Designing a minibinder against a MAM domain-containing anchor protein

An arginine on one of the target's strands places a positive charge among aromatic neighbours, where the starting minibinder meets it with a glutamate. The target is MAM domain-containing glycosylphosphatidylinositol anchor protein 2-like, from Clupeocephala. All structures and outcomes here are computed predictions, not measurements.

Target sequence: MDLDEPVVTVHQSIGEAKEQFYYERTVFLRCVANSNPPIRYSWYRGRDVLSQGSDKGVEIYEPFFTQGETKILKLKNLRPKDYANYSCIASVRNVCAIADRRVVFRLTNKTAPASIKLLVEDPIVVNPGQTVSLVCITTAGEPAPSLAWTSGSGSLPEKSLMKEGVLTLPAIASEDTGVYSCIASNNVGNPAKKSTTIIVRGPLHLHFS

Starting binder: QLYRELFAPGGKDPELGENYFFKAESALEQAREEKDPARRRELLENARIYIEVVQNFNKRVARELRRRLRALEAAQ

Backbone model:
Amino acid sequence: MDLDEPVVTVHQSIGEAKEQFYYERTVFLRCVANSNPPIRYSWYRGRDVLSQGSDKGVEIYEPFFTQGETKILKLKNLRPKDYANYSCIASVRNVCAIADRRVVFRLTNKTAPASIKLLVEDPIVVNPGQTVSLVCITTAGEPAPSLAWTSGSGSLPEKSLMKEGVLTLPAIASEDTGVYSCIASNNVGNPAKKSTTIIVRGPLHLHFS
Amino acid sequence: QLYRELFAPGGKDPELGENYFFKAESALEQAREEKDPARRRELLENARIYIEVVQNFNKRVARELRRRLRALEAAQ
């Protein structure tokens, strides 16, 4: 009765207007939905549709490596009236069975830049084979900042696990020695960055009598 | 290729990669139009920090962002 049939799969996510950039007089809002076939996006401020150049300081564009899956609303020269509700409506072309998806984001000026604290020693001295957890917490920031870890060597080890401000390095090895930084940003002012050093001990020589 | 999939290397949070890519691109876009040299330098340094995070997720994307960063630095 029910056989595996070819299905046109449309993956449509709720648009991500929960992150905002605020650089004094410019804000960027991003709307994301995943789809095949391509998505059409519409932006609204309150009940008013926004388009490229429809208002001085409004720009709408795609990131340079996406194919219509992401639209960014840029608001320049931010004015008091720009602190309003914004809506992004994502529509899938030529698939009538797929309903439009809508997300609303309230742009507010009640913000504070990110501040962080590391809950670890500096330096952290460990033996090979141990599991090391680096813990970073936010101490200020509105909206809540996104936390991330980076390595001074350019990339975190492949074995690393990062979740909610915690970087875990299982089975630590000598090549993991180095500087690690916690970065926090909520797009208000400058990001916060604090660093610690992991030092992995060398082998212990034993003496025999 | 789905946007989220660009930032889904094994064992990492692809949503975090997306978020920091957005932060980096937006800082570069704002710096492109910023006329105050001190604010422009600040925006470019912020972009550099955000790109450090993006590199954990996609080195090719991070390299393109750095190319744009260097172009903006050269235009000062």

Each variant changes the binder and is compared with the baseline, the best design so far.

Q: What does Arg4Ile+Phe7Leu+Glu42Gln do?

A: Predicted affinity falls. The binder shifts, its first helix resting Ile4 on target Val8, Val10 and Phe105, and Leu7 on Val104 and Phe105. Gln42 loses the glutamate's hydrogen bond to target Asn190, and binder Asn19 loses its bond to target Arg30. The new greasy contacts apparently do not repay those given up.

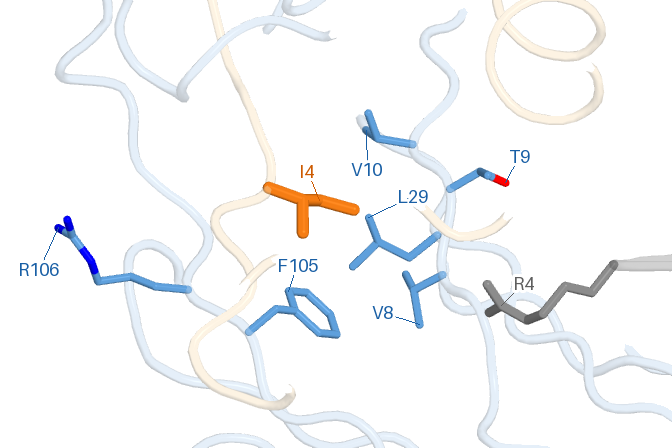
Arg4Ile near target Val8, Val10 and Phe105, with the old binder laid onto the new pose (old side chain gray, new orange, target blue). Throughout, dashed lines are the polar contacts of just the one model drawn; some don't hold up in repeat predictions, and the text doesn't count them.

Q: How does Glu18Gln+Leu43Asn+Ile49Pro fare?

A: It lowers predicted affinity. Gln18 trades a salt bridge with target Arg30 for a backbone hydrogen bond, and Asn43 loses leucine's packing on target Tyr23. Pro49 still touches target Ile183 and Pro191, but proline may strain the third helix.

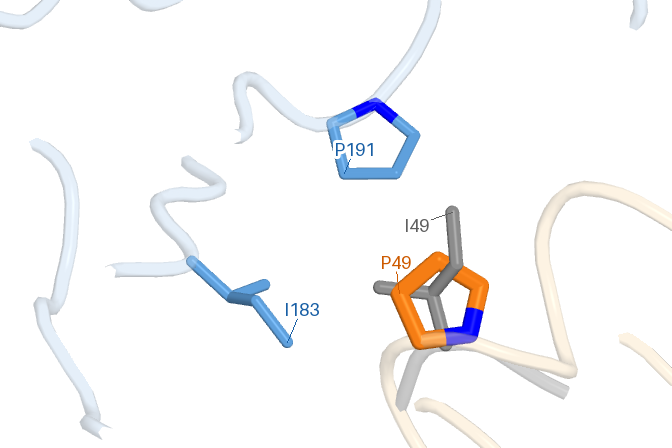
Ile49Pro beside target Ile183 and Pro191.

Q: And Leu2Gln+Ala27Leu+Ile49Ser?

A: Predicted affinity drops. Leu27 reaches target His11, but Gln2 only grazes target Glu69, and Ser49 gives up isoleucine's packing on target Ile183 and Pro191. That nonpolar patch probably suits a larger hydrophobic side chain, though Ile49 is never changed alone.

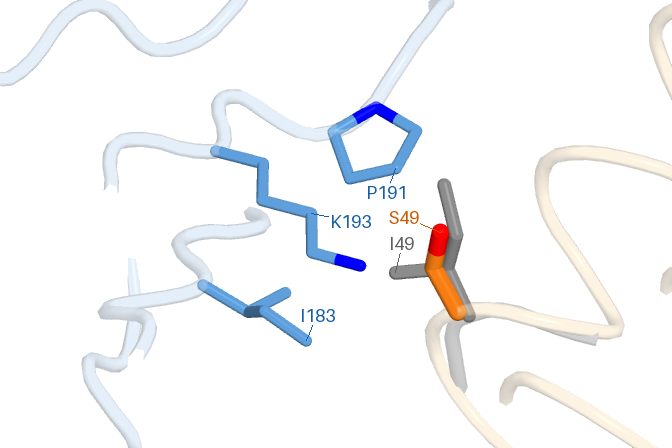
Ile49Ser with target Ile183, Pro191 and Lys193.

Q: What happens with Phe21Lys?

A: Predicted affinity stays about level, so the baseline stands. The phenylalanine lay against target Phe64 and Phe65; in a shifted pose, lysine keeps only Phe65. An aromatic ring seems dispensable here.

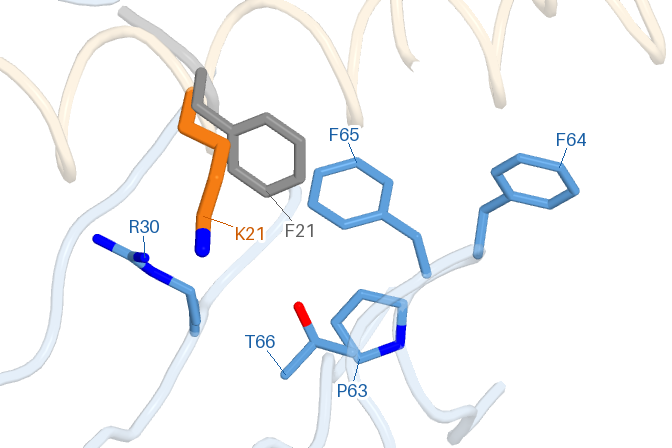
Phe21Lys near target Phe64 and Phe65.

Q: What about Phe21His+Gln55Arg+Leu65Val?

A: There is little change in predicted affinity, and the baseline is kept. Arg55 stays on target Gly154 and adds hydrogen bonds to Ser151 and Ser155, while His21 and Val65 both let go of target Phe64. Gains and losses may cancel.

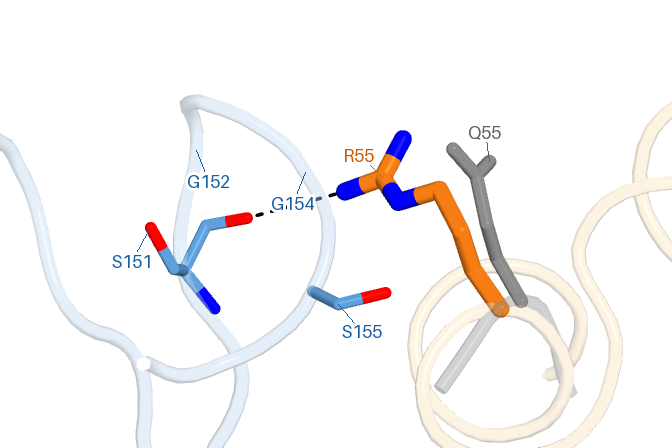
Gln55Arg beside target Ser151, Gly154 and Ser155.

Q: What comes of Phe7Val+Asn19Tyr?

A: Predicted affinity falls sharply, and no reliable pose emerges. Phe7 had no lasting target contact, whereas Asn19 hydrogen-bonded to target Arg30. Tyrosine may be too bulky there, but the cause remains uncertain.

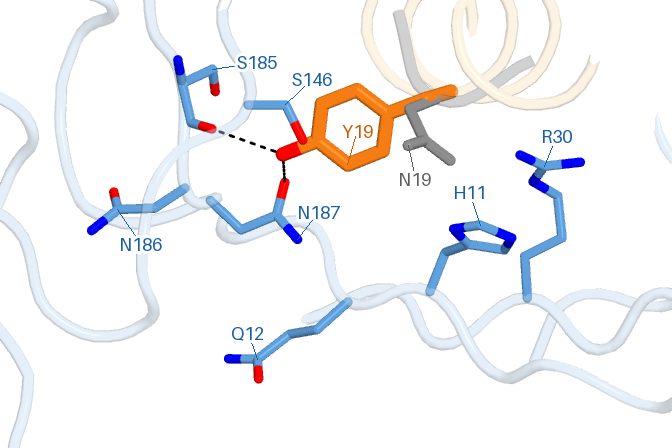
Asn19Tyr near target His11, Arg30 and Ser146.

Q: What does Glu29Leu do?

A: Predicted affinity rises, making this the baseline. The glutamate formed a salt bridge with target Lys74 but also sat near the like-charged Glu59. Leucine instead packs against target Pro63, Phe64 and Ile72, and the pose shifts so that binder Glu25 pairs with target Arg30. Escaping repulsion and covering nonpolar surface probably both help.

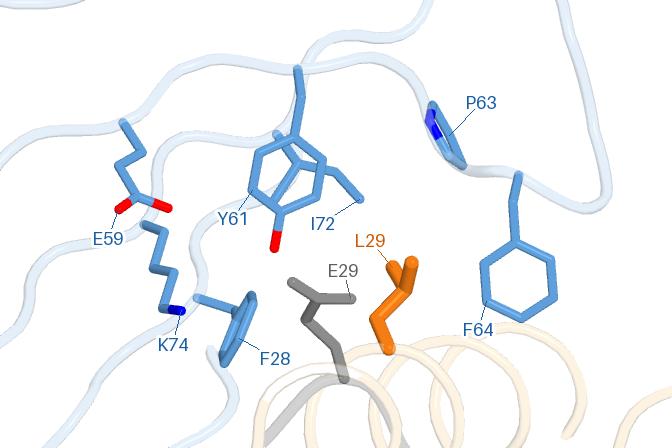
Glu29Leu among target Glu59, Pro63, Phe64, Ile72 and Lys74.

Q: How does Phe22Asn+Leu28Phe turn out?

A: The fall in predicted affinity is large. Phe22 rested on target Arg30 and Val32, and Leu28 on target Phe64; the binder moves, and neither replacement holds a contact. Asparagine may be too small and polar for that strand face, though Phe28 in the binder could also be responsible.

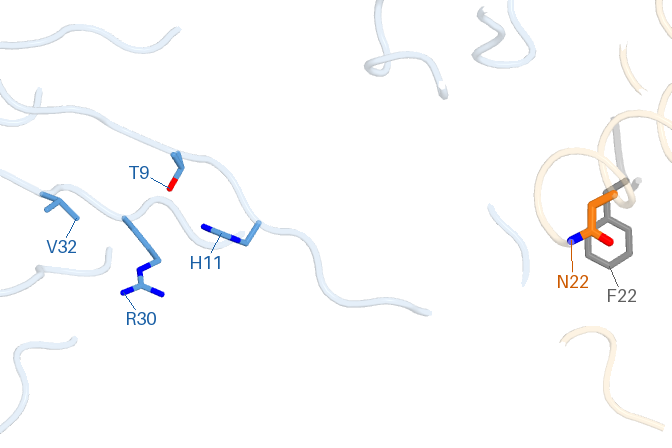
Phe22Asn near target Thr9, His11, Arg30 and Val32.

Q: What follows from Gly10Leu+Ser26Asp+Glu42Gln?

A: Predicted affinity rises, and all three changes join the baseline. Ser26 merely touched target His11, whereas Asp26 hydrogen-bonds to it and forms a salt bridge with target Arg30. Leu10 has no stable target contact, and Gln42 again loses the hydrogen bond to target Asn190. Matching charges at position 26 is a plausible explanation, but is not tested alone.

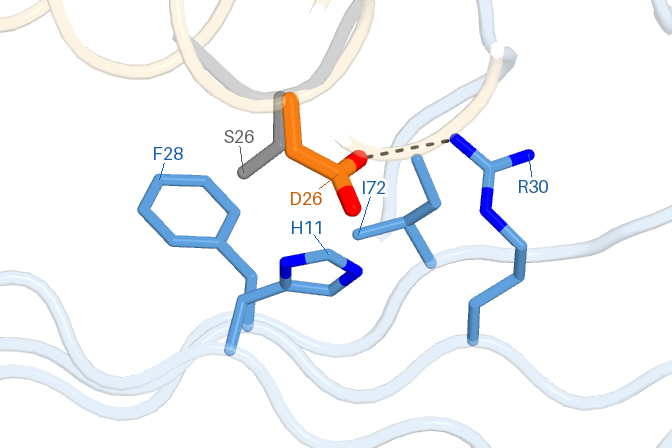
Ser26Asp with target His11, Phe28 and Arg30.

Q: And Tyr3Arg+Phe22Trp?

A: Predicted affinity barely moves, and neither change is kept. Arg3 exchanges tyrosine's packing on target Val32 and Thr66 for a salt bridge with Glu69. The larger Trp22 retains target Arg30 and covers Val32 and Thr66, perhaps filling in for the tyrosine.

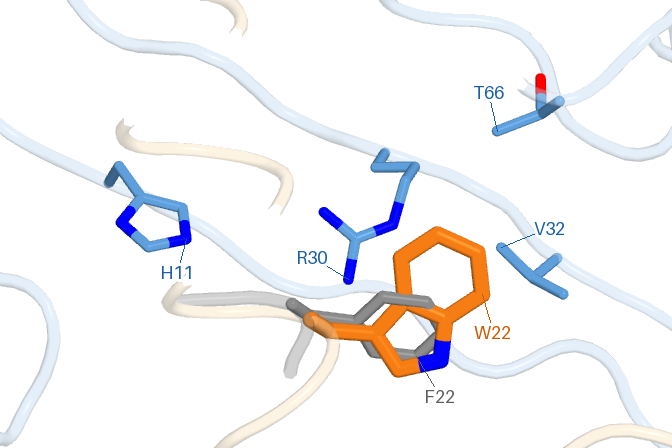
Phe22Trp with target Arg30, Val32 and Thr66.

Q: What is the effect of Tyr20Phe+Arg32Phe?

A: Predicted affinity rises, and the pair is carried forward. Phe20 stays on target Ser146 and Ala148, without tyrosine's hydrogen bonds to the backbone of Ser146 and Ser185. Binder Arg32 only brushed the target, while Phe32 packs on target Phe65. That aromatic pairing may contribute, as may binder Phe22 settling onto target Val7 and Thr9.

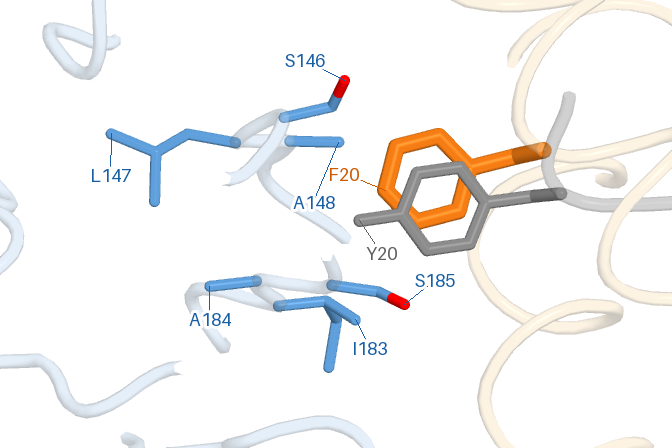
Tyr20Phe beside target Ser146, Ala148, Ile183 and Ser185.

Q: How does Lys23Gln+Asp26Gln+Lys59Asn compare?

A: It brings a fall in predicted affinity. Gln23 hydrogen-bonds to target Ser185 instead of Asn187. Gln26 still touches target His11 and Phe28, but loses aspartate's hydrogen bonds to Thr9 and His11 and its salt bridge with Arg30. Position 59 had little contact to lose, so the disturbed polar network is the likelier cause.

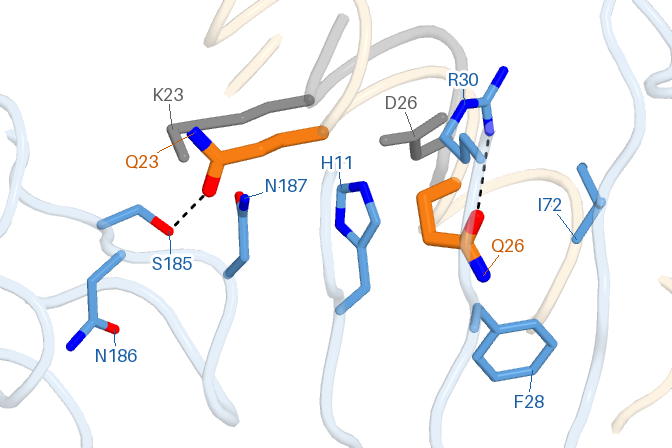
Asp26Gln and Lys23Gln with target His11, Arg30, Ser185 and Asn187.

Q: What happens with Lys23Thr+Asn46Tyr?

A: Predicted affinity falls steeply, leaving no trustworthy pose. Lys23 hydrogen-bonded to target Asn187, and Asn46 to target Asn190 while lying against Pro191. Threonine may be too short, or tyrosine too large, to serve this loop.

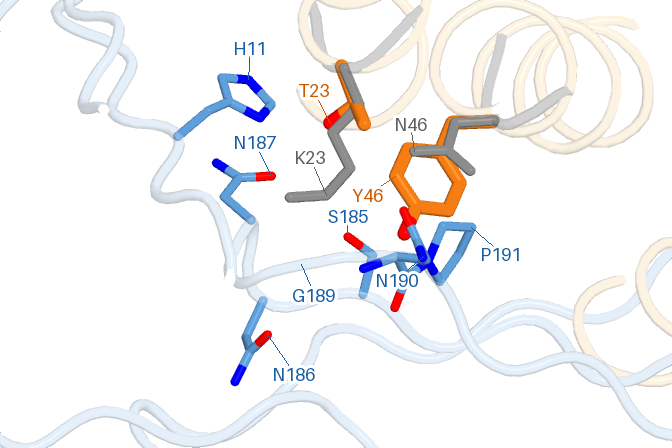
Asn46Tyr and Lys23Thr near target Asn187, Asn190 and Pro191, with the variant laid onto the earlier pose.

Q: What about Leu10Trp+Phe22Met+Asp26Thr?

A: Predicted affinity holds roughly steady, so the baseline remains. Trp10, like leucine, finds no lasting contact, and Met22 leaves target Val7, Thr9 and Val32 for Arg30. Thr26 stays on target His11 and Phe28 and replaces the Arg30 salt bridge with a hydrogen bond. A short neutral partner may therefore suffice in this combination.

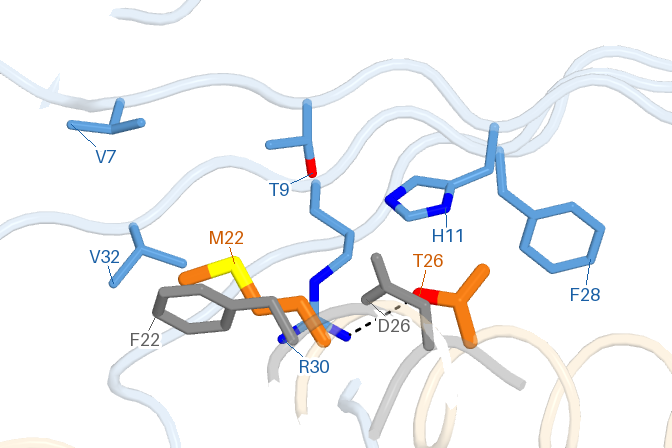
Asp26Thr and Phe22Met with target Thr9, His11, Arg30 and Val32.

Q: What does Lys23Arg do?

A: Predicted affinity falls a long way. Arginine keeps lysine's charge and its hydrogen bond to target Asn187, and adds bonds to Ser146 and the Ser185 backbone. Binder Phe22 loses target Val7 and binder Leu29 loses target Arg30, but the contacts do not explain so large a drop.

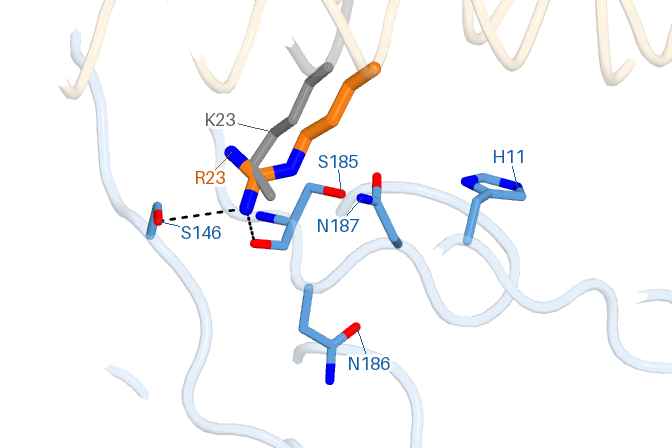
Lys23Arg with target Ser146, Ser185 and Asn187.

Q: Which design is best overall?

A: The one combining Gly10Leu+Tyr20Phe+Ser26Asp+Glu29Leu+Arg32Phe+Glu42Gln. Its predicted affinity is far above the starting binder's, and its interface is modelled with confidence.

Final binder: QLYRELFAPLGKDPELGENFFFKAEDALLQAFEEKDPARRRQLLENARIYIEVVQNFNKRVARELRRRLRALEAAQ

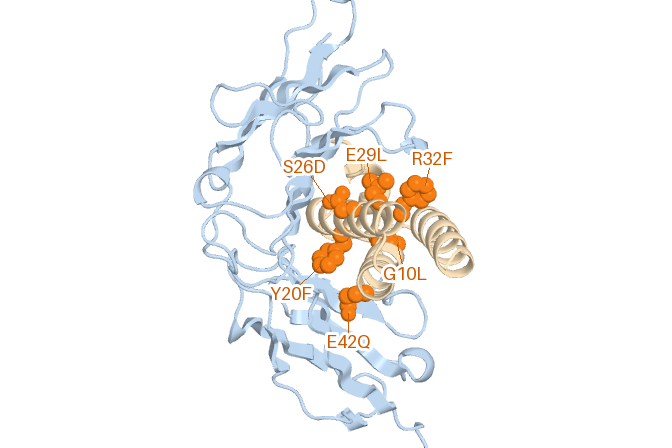
The final complex, with the target pale blue, the binder pale orange and side chains that differ from the start as orange spheres.

Q: What does this target want from a binder?

A: The predictions favor a second helix that mixes hydrophobic and polar side chains. Leucine at binder position 29, against target Pro63 and Phe65, is the only gain traced to a single change. Phenylalanines at 20 and 32 meet target Ala148 and Phe65, and position 22 appears to need a large hydrophobic residue. Glu25 and a short polar residue at 26, aspartate or possibly threonine, face target Arg30. Lysine is favored at 23, beside target Asn187.

On the third helix, the favored design keeps Asn46 on target Asn190, Ile49 on Ile183 and Pro191, and Tyr50 on Ser185. Binder Glu52 pairs with target Lys193 and binder Asn56 bonds to the target backbone, though Tyr50, Glu52 and Asn56 are never varied.

The predictions argue against arginine at 23 and glutamate at 29. On weaker evidence from combined changes, they also disfavor tyrosine at 19 or 46, asparagine at 22, glutamine at 26, glutamine or threonine at 23, and proline or serine at 49.